User: A tryptophan on a strand stands out in this site on a dodecin family protein from Actinomycetota. How does the antibody Fv engage it?

Target: MRYAEIRLVSGDVHAVEGTLEEVEKGLSDAARSGQARLAWFKEHDTGDQIGINPAHVAVLRASETSD

Starting Fv: VH: EVQLVESGGGLVQPGGSLRLSCAASGFTFSDYEMHWVRQAPGKGLEWVASIYPETGRTYYADSVKGRFTISADTSKNTAYLQMNSLRAEDTAVYYCARLILYRPGYPEGALDYWGQGTLVTVSS VL: DIQMTQSPSSLSASVGDRVTITCRASQSIYDFLAWYQQKPGKAPKLLIYSASTLQSGVPSRFSGSRSGTDFTLTISSLQPEDFATYYCQQSLKTPWTFGQGTKVEIK

Predicted structure:
């Protein structure tokens, strides 16, 4: 299973389910939407929904879970 | 064609055990979370447990935690619910259901296909 | 746990009526709300997910909306096959929880 790490400007890091491309598209779509304030992902470790403010994303990085 | 078929329900005494099966077909089983939802006679729906078959991650309702175990066998496209220490309040129709495919970035979470249900009756 | 409170518990309506059913979450669940239809002796059927997205194959007379923690299922013109019980369900956090159901009966 592939996941991506999202590092926020605060320094907090969240691992979310999805490929790098899928997660980037999700962040990008939310940023353009105006109707959706957050981009919603399944958190890798908990399975809970996590809402990410695209304006607060500092780094997006692919991770090695599928290894 | 997506199909989910439950089996293994029946009559059991309090304290007894049953194992439910959910045989899946028509989709890539390992890609989808599988859920058990139950409905007591004349009552509403209650979520019971879920599993993501590829990773084996599981979640449980408090009412069944420690007594029920959800599992999956990807080689058989089958999810299971092992029910131990059964109580009268566990009497219900048990449905298996599939979670809608995850789309990163979107607030999606719903059970799009359900089996026919299997009845579990816990009675002396 | 997040509690889902549906209203009304039941209603009587005629074919052609506009029907609304509401569901209130005990805390913010954003758009993580689904609506299901269940007929006697059958499994539930998904109608709407993500608060307002219509499931494939569901008639367009069904719609969903959100205002804060209040969610509404609307049937714009009730049909004979719509007499059923309707459930809302949140999927933000485990345990997933359902409303108690709303039975829609023929008047």
């Amino acid at each position: 299973m592939r996941y991506a790490e999202i590092r926020l400007v605060s320094g907090d890091v969240h691992a979310v389910e999805g490929t790098l491309e899928e997660v980037e598209k999700g962040l990008s779509d939310a940023a353009r939407s105006g109707q959706a304030r957050l981009a919603w992902f399944k958190e890798h470790d908990t399975g809970d929904q996590i809402g990410i403010n695209p304006a607060h994303v500092a780094v997006l990085r692919a991770s090695e879970t599928s290894d | 064609e997506v199909q989910l078929v439950e089996s293994g329900g029946g009559l059991v005494q309090p304290g007894g055990s049953l194992r439910l099966s959910c045989a899946a077909s028509g989709f890539t089983f390992s890609d989808y979370e599988m859920h058990w939802v139950r409905q007591a006679p004349g009552k509403g729906l209650e979520w019971v447990a879920s599993i993501y078959p590829e990773t084996g991650r599981t979640y449980y309702a408090d009412s069944v935690k420690g007594r029920f175990t959800i599992s999956a066998d990807t080689s058989k496209n089958t999810a299971y619910l092992q029910m131990n220490s059964l109580r009268a309040e566990d009497t219900a129709v048990y449905y298996c259901a599939r979670l809608i495919l995850y789309r990163p970035g979107y607030p999606e979470g719903a059970l799009d296909y359900w089996g026919q249900g299997t009845l579990v009756t816990v009675s002396s | 746990d997040i509690q889902m409170t549906q209203s009304p518990s039941s209603l009587s309506a005629s074919v052609g009526d506009r029907v609304t059913i509401t569901c209130r979450a005990s805390q913010s669940i954003y758009d993580f709300l689904a609506w299901y239809q269940q007929k006697p002796g059958k499994a539930p059927k998904l109608l709407i997910y993500s608060a307002s997205t219509l499931q494939s194959g569901v008639p367009s007379r069904f719609s969903g909306s959100r205002s804060g923690t209040d969610f509404t299922l609307t049937i714009s013109s009730l049909q004979p096959e719509d007499f059923a019980t309707y459930y809302c369900q949140q999927s933000l956090k485990t345990p997933w929880t359902f409303g108690q159901g709303t039975k829609v009966e023929i008047k």

Model: All structures and binding effects here are computed, not measured, and may be mistaken. Numbering is sequential along each chain.

The target's W40 touches VH P107, VL Y30 and VL F32, while its backbone hydrogen-bonds to those of VH G105 and Y106. Nearby, VH Y102 and P104 rest against the target's F41, and VH E33 forms a salt bridge with its K42. Each mutant is compared with the parent, the best design so far.

User: State whether VH Y to K at position 106 is favourable or unfavourable for binding.

Model: Unfavourable, by prediction. In CDR-H3, tyrosine lies against the target's helical D29 and hydrogen-bonds to it. Lysine keeps only the backbone bond to W40. Its charge finds no salt bridge with D29, so it apparently gives up the ring's contacts for nothing.

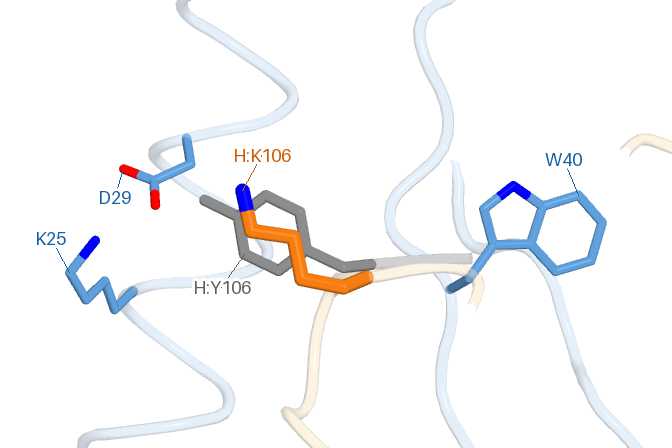
VH Y to K at position 106, with the old side chain gray, the new orange, and target K25, D29 and W40 blue. These views use one predicted model apiece and draw its polar contacts as dashes; the discussion ignores those that don't recur across predictions.

User: Do VH T to Y at position 55 and R to Y at 57, with VL F to W at 32 and S to Q at 91, gain affinity?

Model: No, predicted affinity falls sharply. The parent's VH R57 bonds to the target's H44 backbone, and VL F32 touches W40 and Q49. Larger side chains may crowd the interface, but the mutant has no reliable placement to show this.

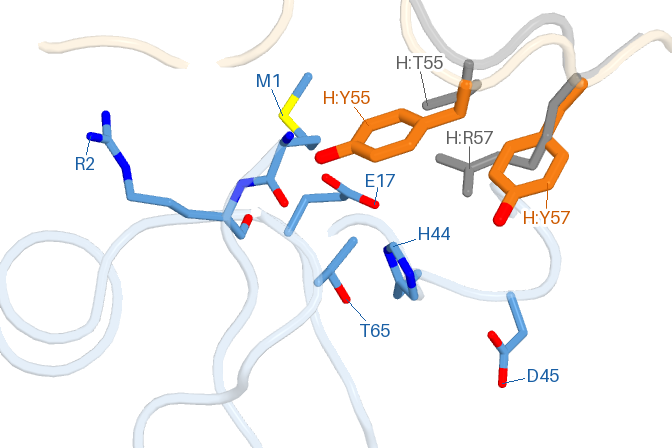
Tyrosines at VH 55 and 57, overlaid on the parent's pose near target M1, E17 and H44.

User: Would VH T to P at position 55, L to V at 99 and Y to R at 106, with VL F to I at 32, be a gain or a loss?

Model: A predicted loss. VH R106 loses D29 and brings positive charge near the target's R37, a likely repulsion. VL I32 still touches W40 and Q49, while VH 55 and 99 lose faint contacts. A new salt bridge from VH E108 to K42 evidently does not compensate.

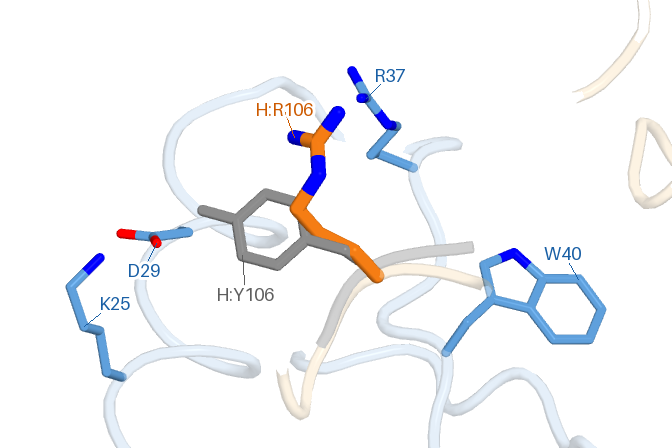
VH Y to R at position 106, with target D29, R37 and W40.

User: Is VL T to S at position 94 favourable or unfavourable?

Model: Favourable in the prediction, so this becomes the parent. Threonine in CDR-L3 only grazes the target's D48, and serine has no lasting contact. VH R57 settles against T46 and G47, while VH Y59 loses its T46 contact and G47 bond. Any benefit seems indirect.

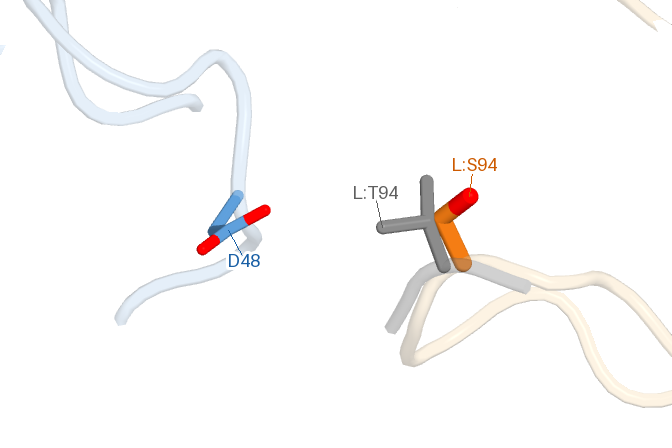
VL T to S at position 94, beside target D48.

User: Is affinity improved by VH E to W at position 54, P to S at 104 and E to Q at 108, with VL Y to F at 30?

Model: No, modelled affinity drops steeply. VH S104 bonds to the target's E22 backbone but loses proline's nonpolar contact with F41. VH W54 reaches R2, VH Q108 still grazes Q49, and VL F30 keeps W40. VH R57 also loses a salt bridge the parent makes with E17, so several causes are possible.

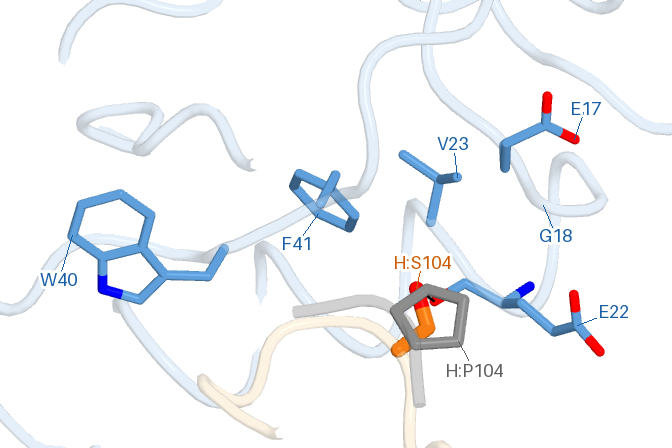
VH P to S at position 104, with target E22, V23 and F41.

User: Gain or loss for VH Y to I at position 52, R to I at 57 and Y to R at 106, with VL L to F at 92?

Model: A large predicted loss, with no dependable binding geometry. Isoleucine cannot reproduce VH R57's salt bridge to the target's E17. The side chains touching M1, D29, W40 and Q49 change too, so no single replacement can be blamed.

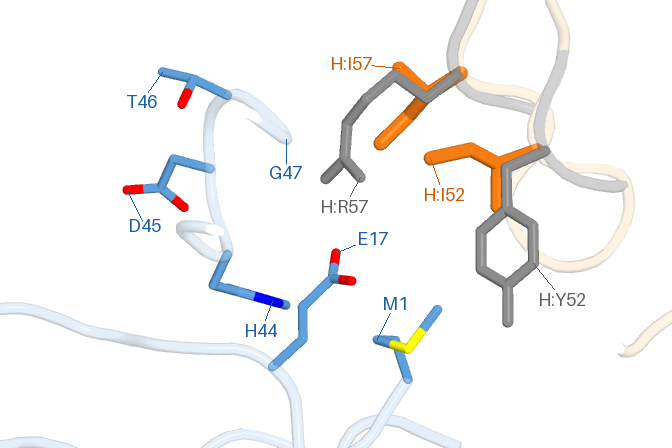
Isoleucines at VH 52 and 57, overlaid on the parent's pose near target M1, E17 and H44.

User: State whether VL S to G at position 91 is favourable or unfavourable.

Model: Strongly unfavourable, as modelled. Both residues merely brush the target's Q49. VH Y59 takes over from VH R57 at T46 and G47, but the contacts hardly explain so large a drop.

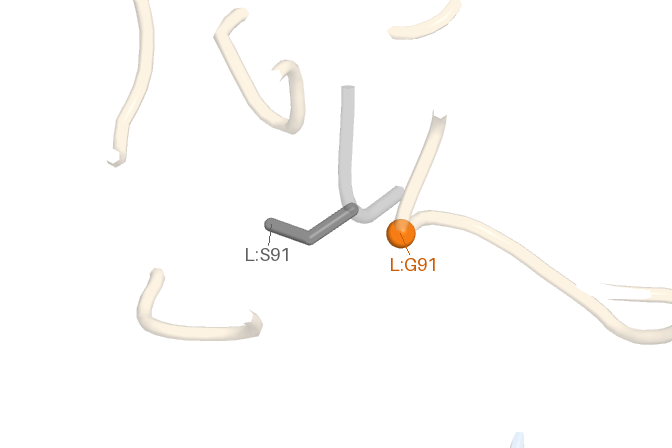
VL S to G at position 91, with no target residue close enough to draw.

User: Do VH T to F at position 55 and Y to F at 106, with VL F to Y at 32 and L to I at 92, raise affinity?

Model: No, expected affinity is much lower, and the complex is too uncertain to read. VH F106 lacks a hydroxyl to offer the target's D29, and both VL replacements alter the surface meeting W40 and Q49. Either could matter.

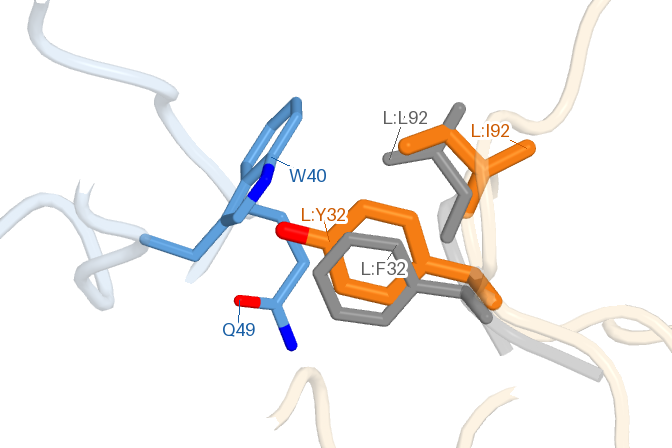
VL F to Y at position 32 and L to I at 92, overlaid on the parent's pose near target W40 and Q49.

User: Would VH R to D at position 57, Y to H at 102 and R to K at 103 be a gain or a loss?

Model: A heavy computed loss, without a trustworthy pose. Aspartate puts negative charge where arginine pairs with the target's E17. Histidine is shorter than VH Y102, which touches E17, F41 and K42 and bonds to the E17 and K42 backbones. Both are plausible costs.

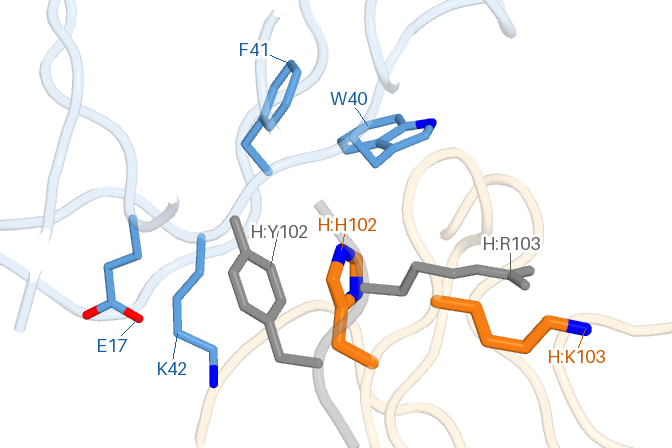
VH Y to H at position 102 and R to K at 103, overlaid on the parent's pose near target E17, F41 and K42.

User: Are VH Y to K at position 52, E to T at 108 and G to A at 109 favourable or unfavourable?

Model: Favourable, by prediction, and all three carry forward. In CDR-H2, position 52 trades contact with the target's M1 for a salt bridge with E17. VH A109 now grazes Q49 in place of 108, and VH R57 and Y59 gain hydrogen bonds to the T46 backbone and D48, respectively. The charge pairing may help, but it is not tested alone.

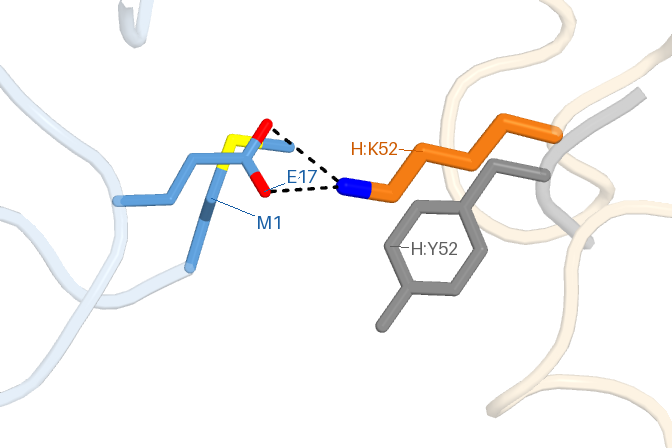
VH Y to K at position 52, with target M1 and E17.

User: Is VL Q to Y at position 55 a gain-of-affinity replacement?

Model: No, predicted affinity is about the same, and the parent stays. Neither side chain at this CDR-L2 position holds a contact with the target.

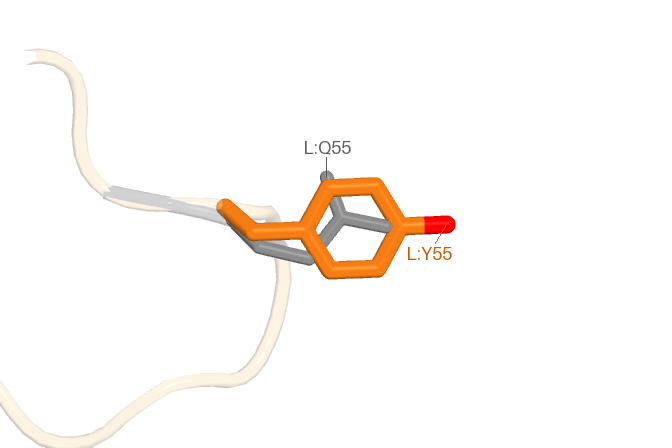
VL Q to Y at position 55, with no target residue in drawing range.

User: Gain or loss for VH Y to R at position 106, with VL F to W at 32 and S to T at 91?

Model: A large modelled loss. VH R106 loses both D29 and the backbone bond to W40, and VH K52 ends up near the target's like-charged K42. These probably outweigh VL T91's new backbone bond to Q49. VL W32 keeps phenylalanine's partners.

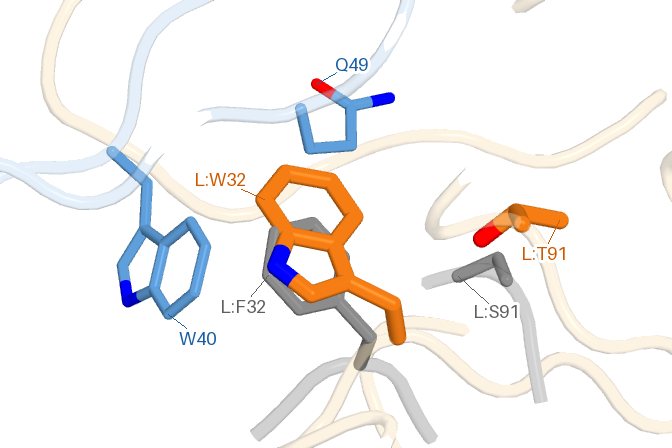
VL F to W at position 32 and S to T at 91, with target W40 and Q49.

User: State whether VH R to K at position 57, Y to F at 59, G to P at 105 and Y to R at 106 are favourable or unfavourable.

Model: Very unfavourable in the prediction, with no credible placement. Proline has no backbone NH and restricts the loop, which may disrupt VH G105's pairing with the target's W40. The tyrosines bonding to D48 and D29 also disappear.

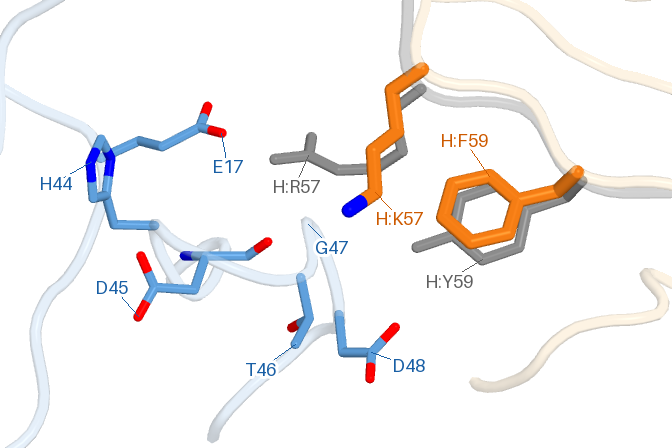
VH R to K at position 57 and Y to F at 59, overlaid on the parent's pose near target E17, T46 and D48.

User: Do VH L to Y at position 99, Y to R at 102 and P to L at 107, with VL F to I at 32, gain affinity?

Model: No, computed affinity is far lower. VH R102 touches the target's E17 but loses F41, K42 and both of tyrosine's hydrogen bonds, a likely major cost. VH L107 and VL I32 still meet W40, and VH Y99 gains a bond to Q49.

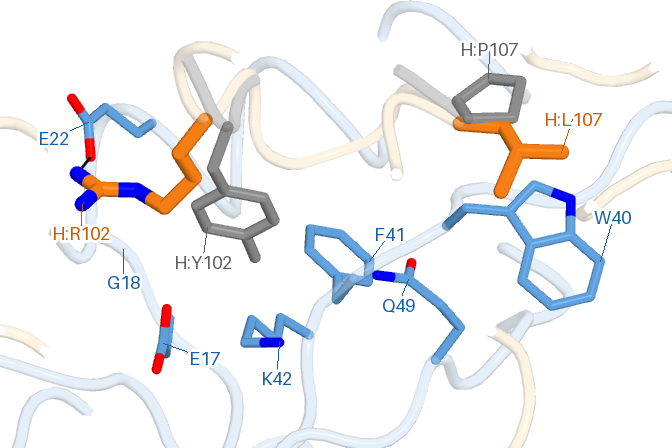
VH Y to R at position 102 and P to L at 107, with target E17, W40, F41 and K42.

User: Would VH E to F at position 33, R to L at 57 and P to R at 107, with VL S to G at 91, be a gain or a loss?

Model: A steep predicted loss. VH F33 and L57 touch the target's K42 and H44 but cannot form salt bridges, and VH K52 loses E17 too. VH R107 keeps W40 but approaches R37. Poorer charge matching is a reasonable explanation, though VL G91 is also costly alone in an earlier parent.

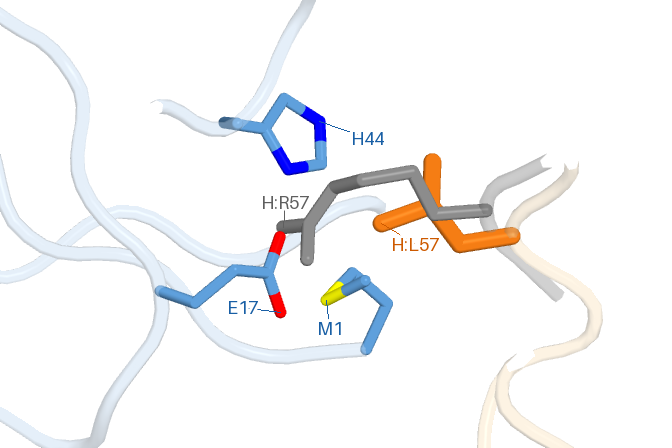
VH R to L at position 57, with the parent overlaid on the new pose near target M1, E17 and H44.

User: Are VH L to P at position 101, with VL S to G at 91, K to E at 93 and S to T at 94, favourable or unfavourable?

Model: Favourable, as modelled, giving a new parent with VL T94 restored. None of the four holds a target contact, but the Fv shifts. VL D31 gains a salt bridge with R37, and VH T108 a backbone bond to Q49. The salt bridges from VH E33 and K52 go, as does VH R57's bond to H44. Proline may stiffen CDR-H3, and VL G91's effect seems to depend on context.

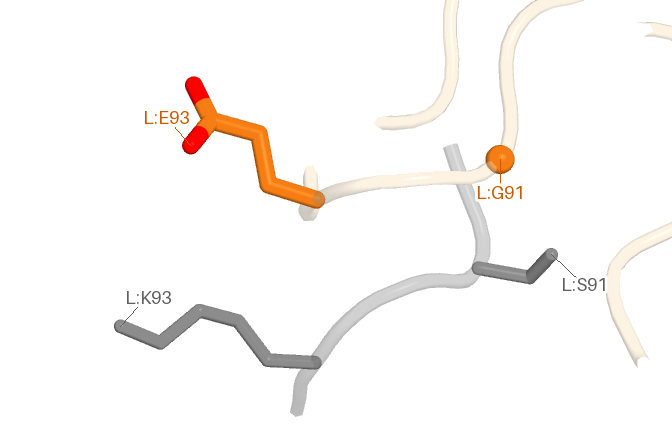
VL S to G at position 91 and K to E at 93, with no target residue near enough to draw.

User: Is VH P to T at position 104 a gain-of-affinity replacement?

Model: No, predicted affinity falls greatly. Threonine keeps the target's E22 and F41 and adds V23, so lost contact is not the explanation. Proline's ring may hold the loop in a shape that threonine, like serine, supports less well.

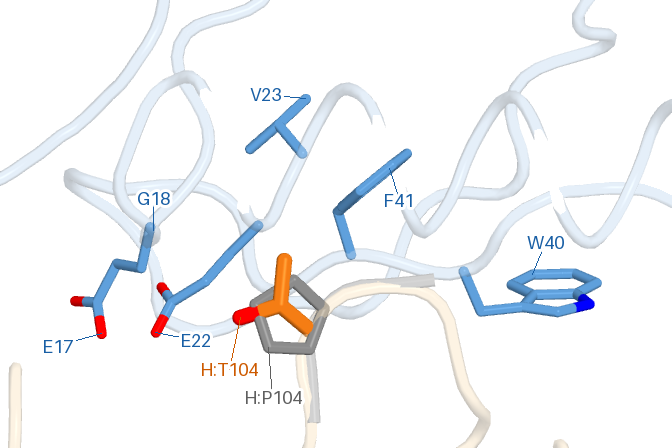
VH P to T at position 104, with target E22, V23 and F41.

User: Gain or loss for VH E to I at position 54, P to S at 104 and Y to R at 106, with VL Y to W at 30?

Model: A large expected loss. VH I54 gives up the parent's salt bridge with the target's K42, S104 loses F41, and R106 loses D29. VL W30 retains L38 and W40, so the damage more likely lies in VH.

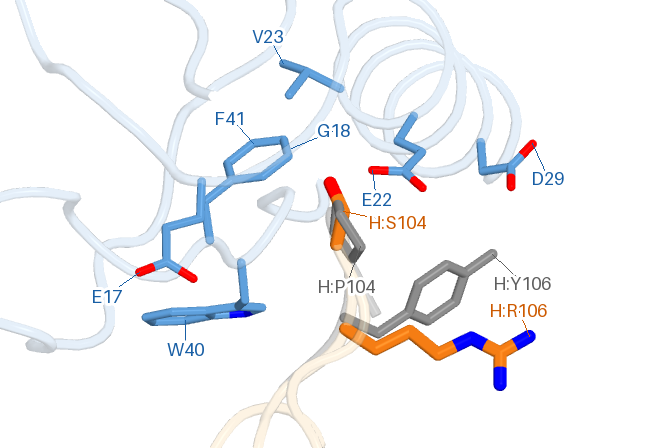
VH P to S at position 104 and Y to R at 106, with target E22, D29 and F41.

User: Which design comes out best, and what does this target want?

Model: The best carries VH K52, P101, T108 and A109 with VL G91 and E93. It is predicted to bind far better than the start, with a confidently modelled interface.

Best Fv: VH: EVQLVESGGGLVQPGGSLRLSCAASGFTFSDYEMHWVRQAPGKGLEWVASIKPETGRTYYADSVKGRFTISADTSKNTAYLQMNSLRAEDTAVYYCARLIPYRPGYPTAALDYWGQGTLVTVSS VL: DIQMTQSPSSLSASVGDRVTITCRASQSIYDFLAWYQQKPGKAPKLLIYSASTLQSGVPSRFSGSRSGTDFTLTISSLQPEDFATYYCQQGLETPWTFGQGTKVEIK

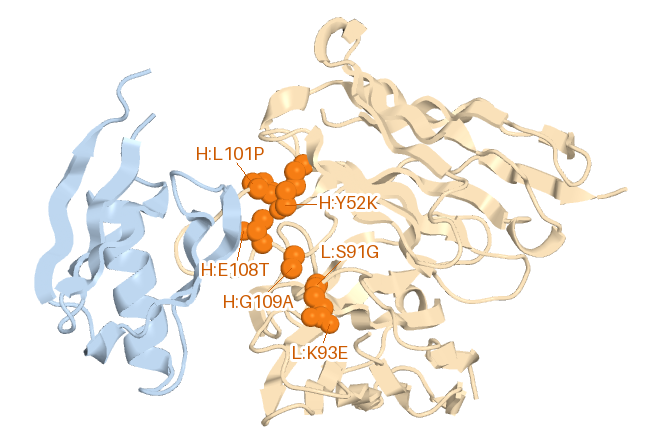
The whole complex, with the target pale blue, the Fv pale orange and side chains differing from the start as orange spheres.

The predictions favour a preserved CDR-H3 core: tyrosine at VH 102 against the target's E17, F41 and K42, proline at 104 against E22 and F41, and tyrosine at 106 on D29. The backbones of VH G105 and Y106 pair with W40, which is surrounded by the rings of VH P107, VL Y30 and VL F32. Acidic VH E54 and VL D31 meet K42 and R37.

Single replacements support VH P104 and Y106 most directly; the rest is inferred from contacts and combined changes. Gains come from around this core. The predictions argue against positive charge at VH 106 or 107 near R37, small polar residues at VH 104, and trading away VH Y102's ring and hydrogen bonds.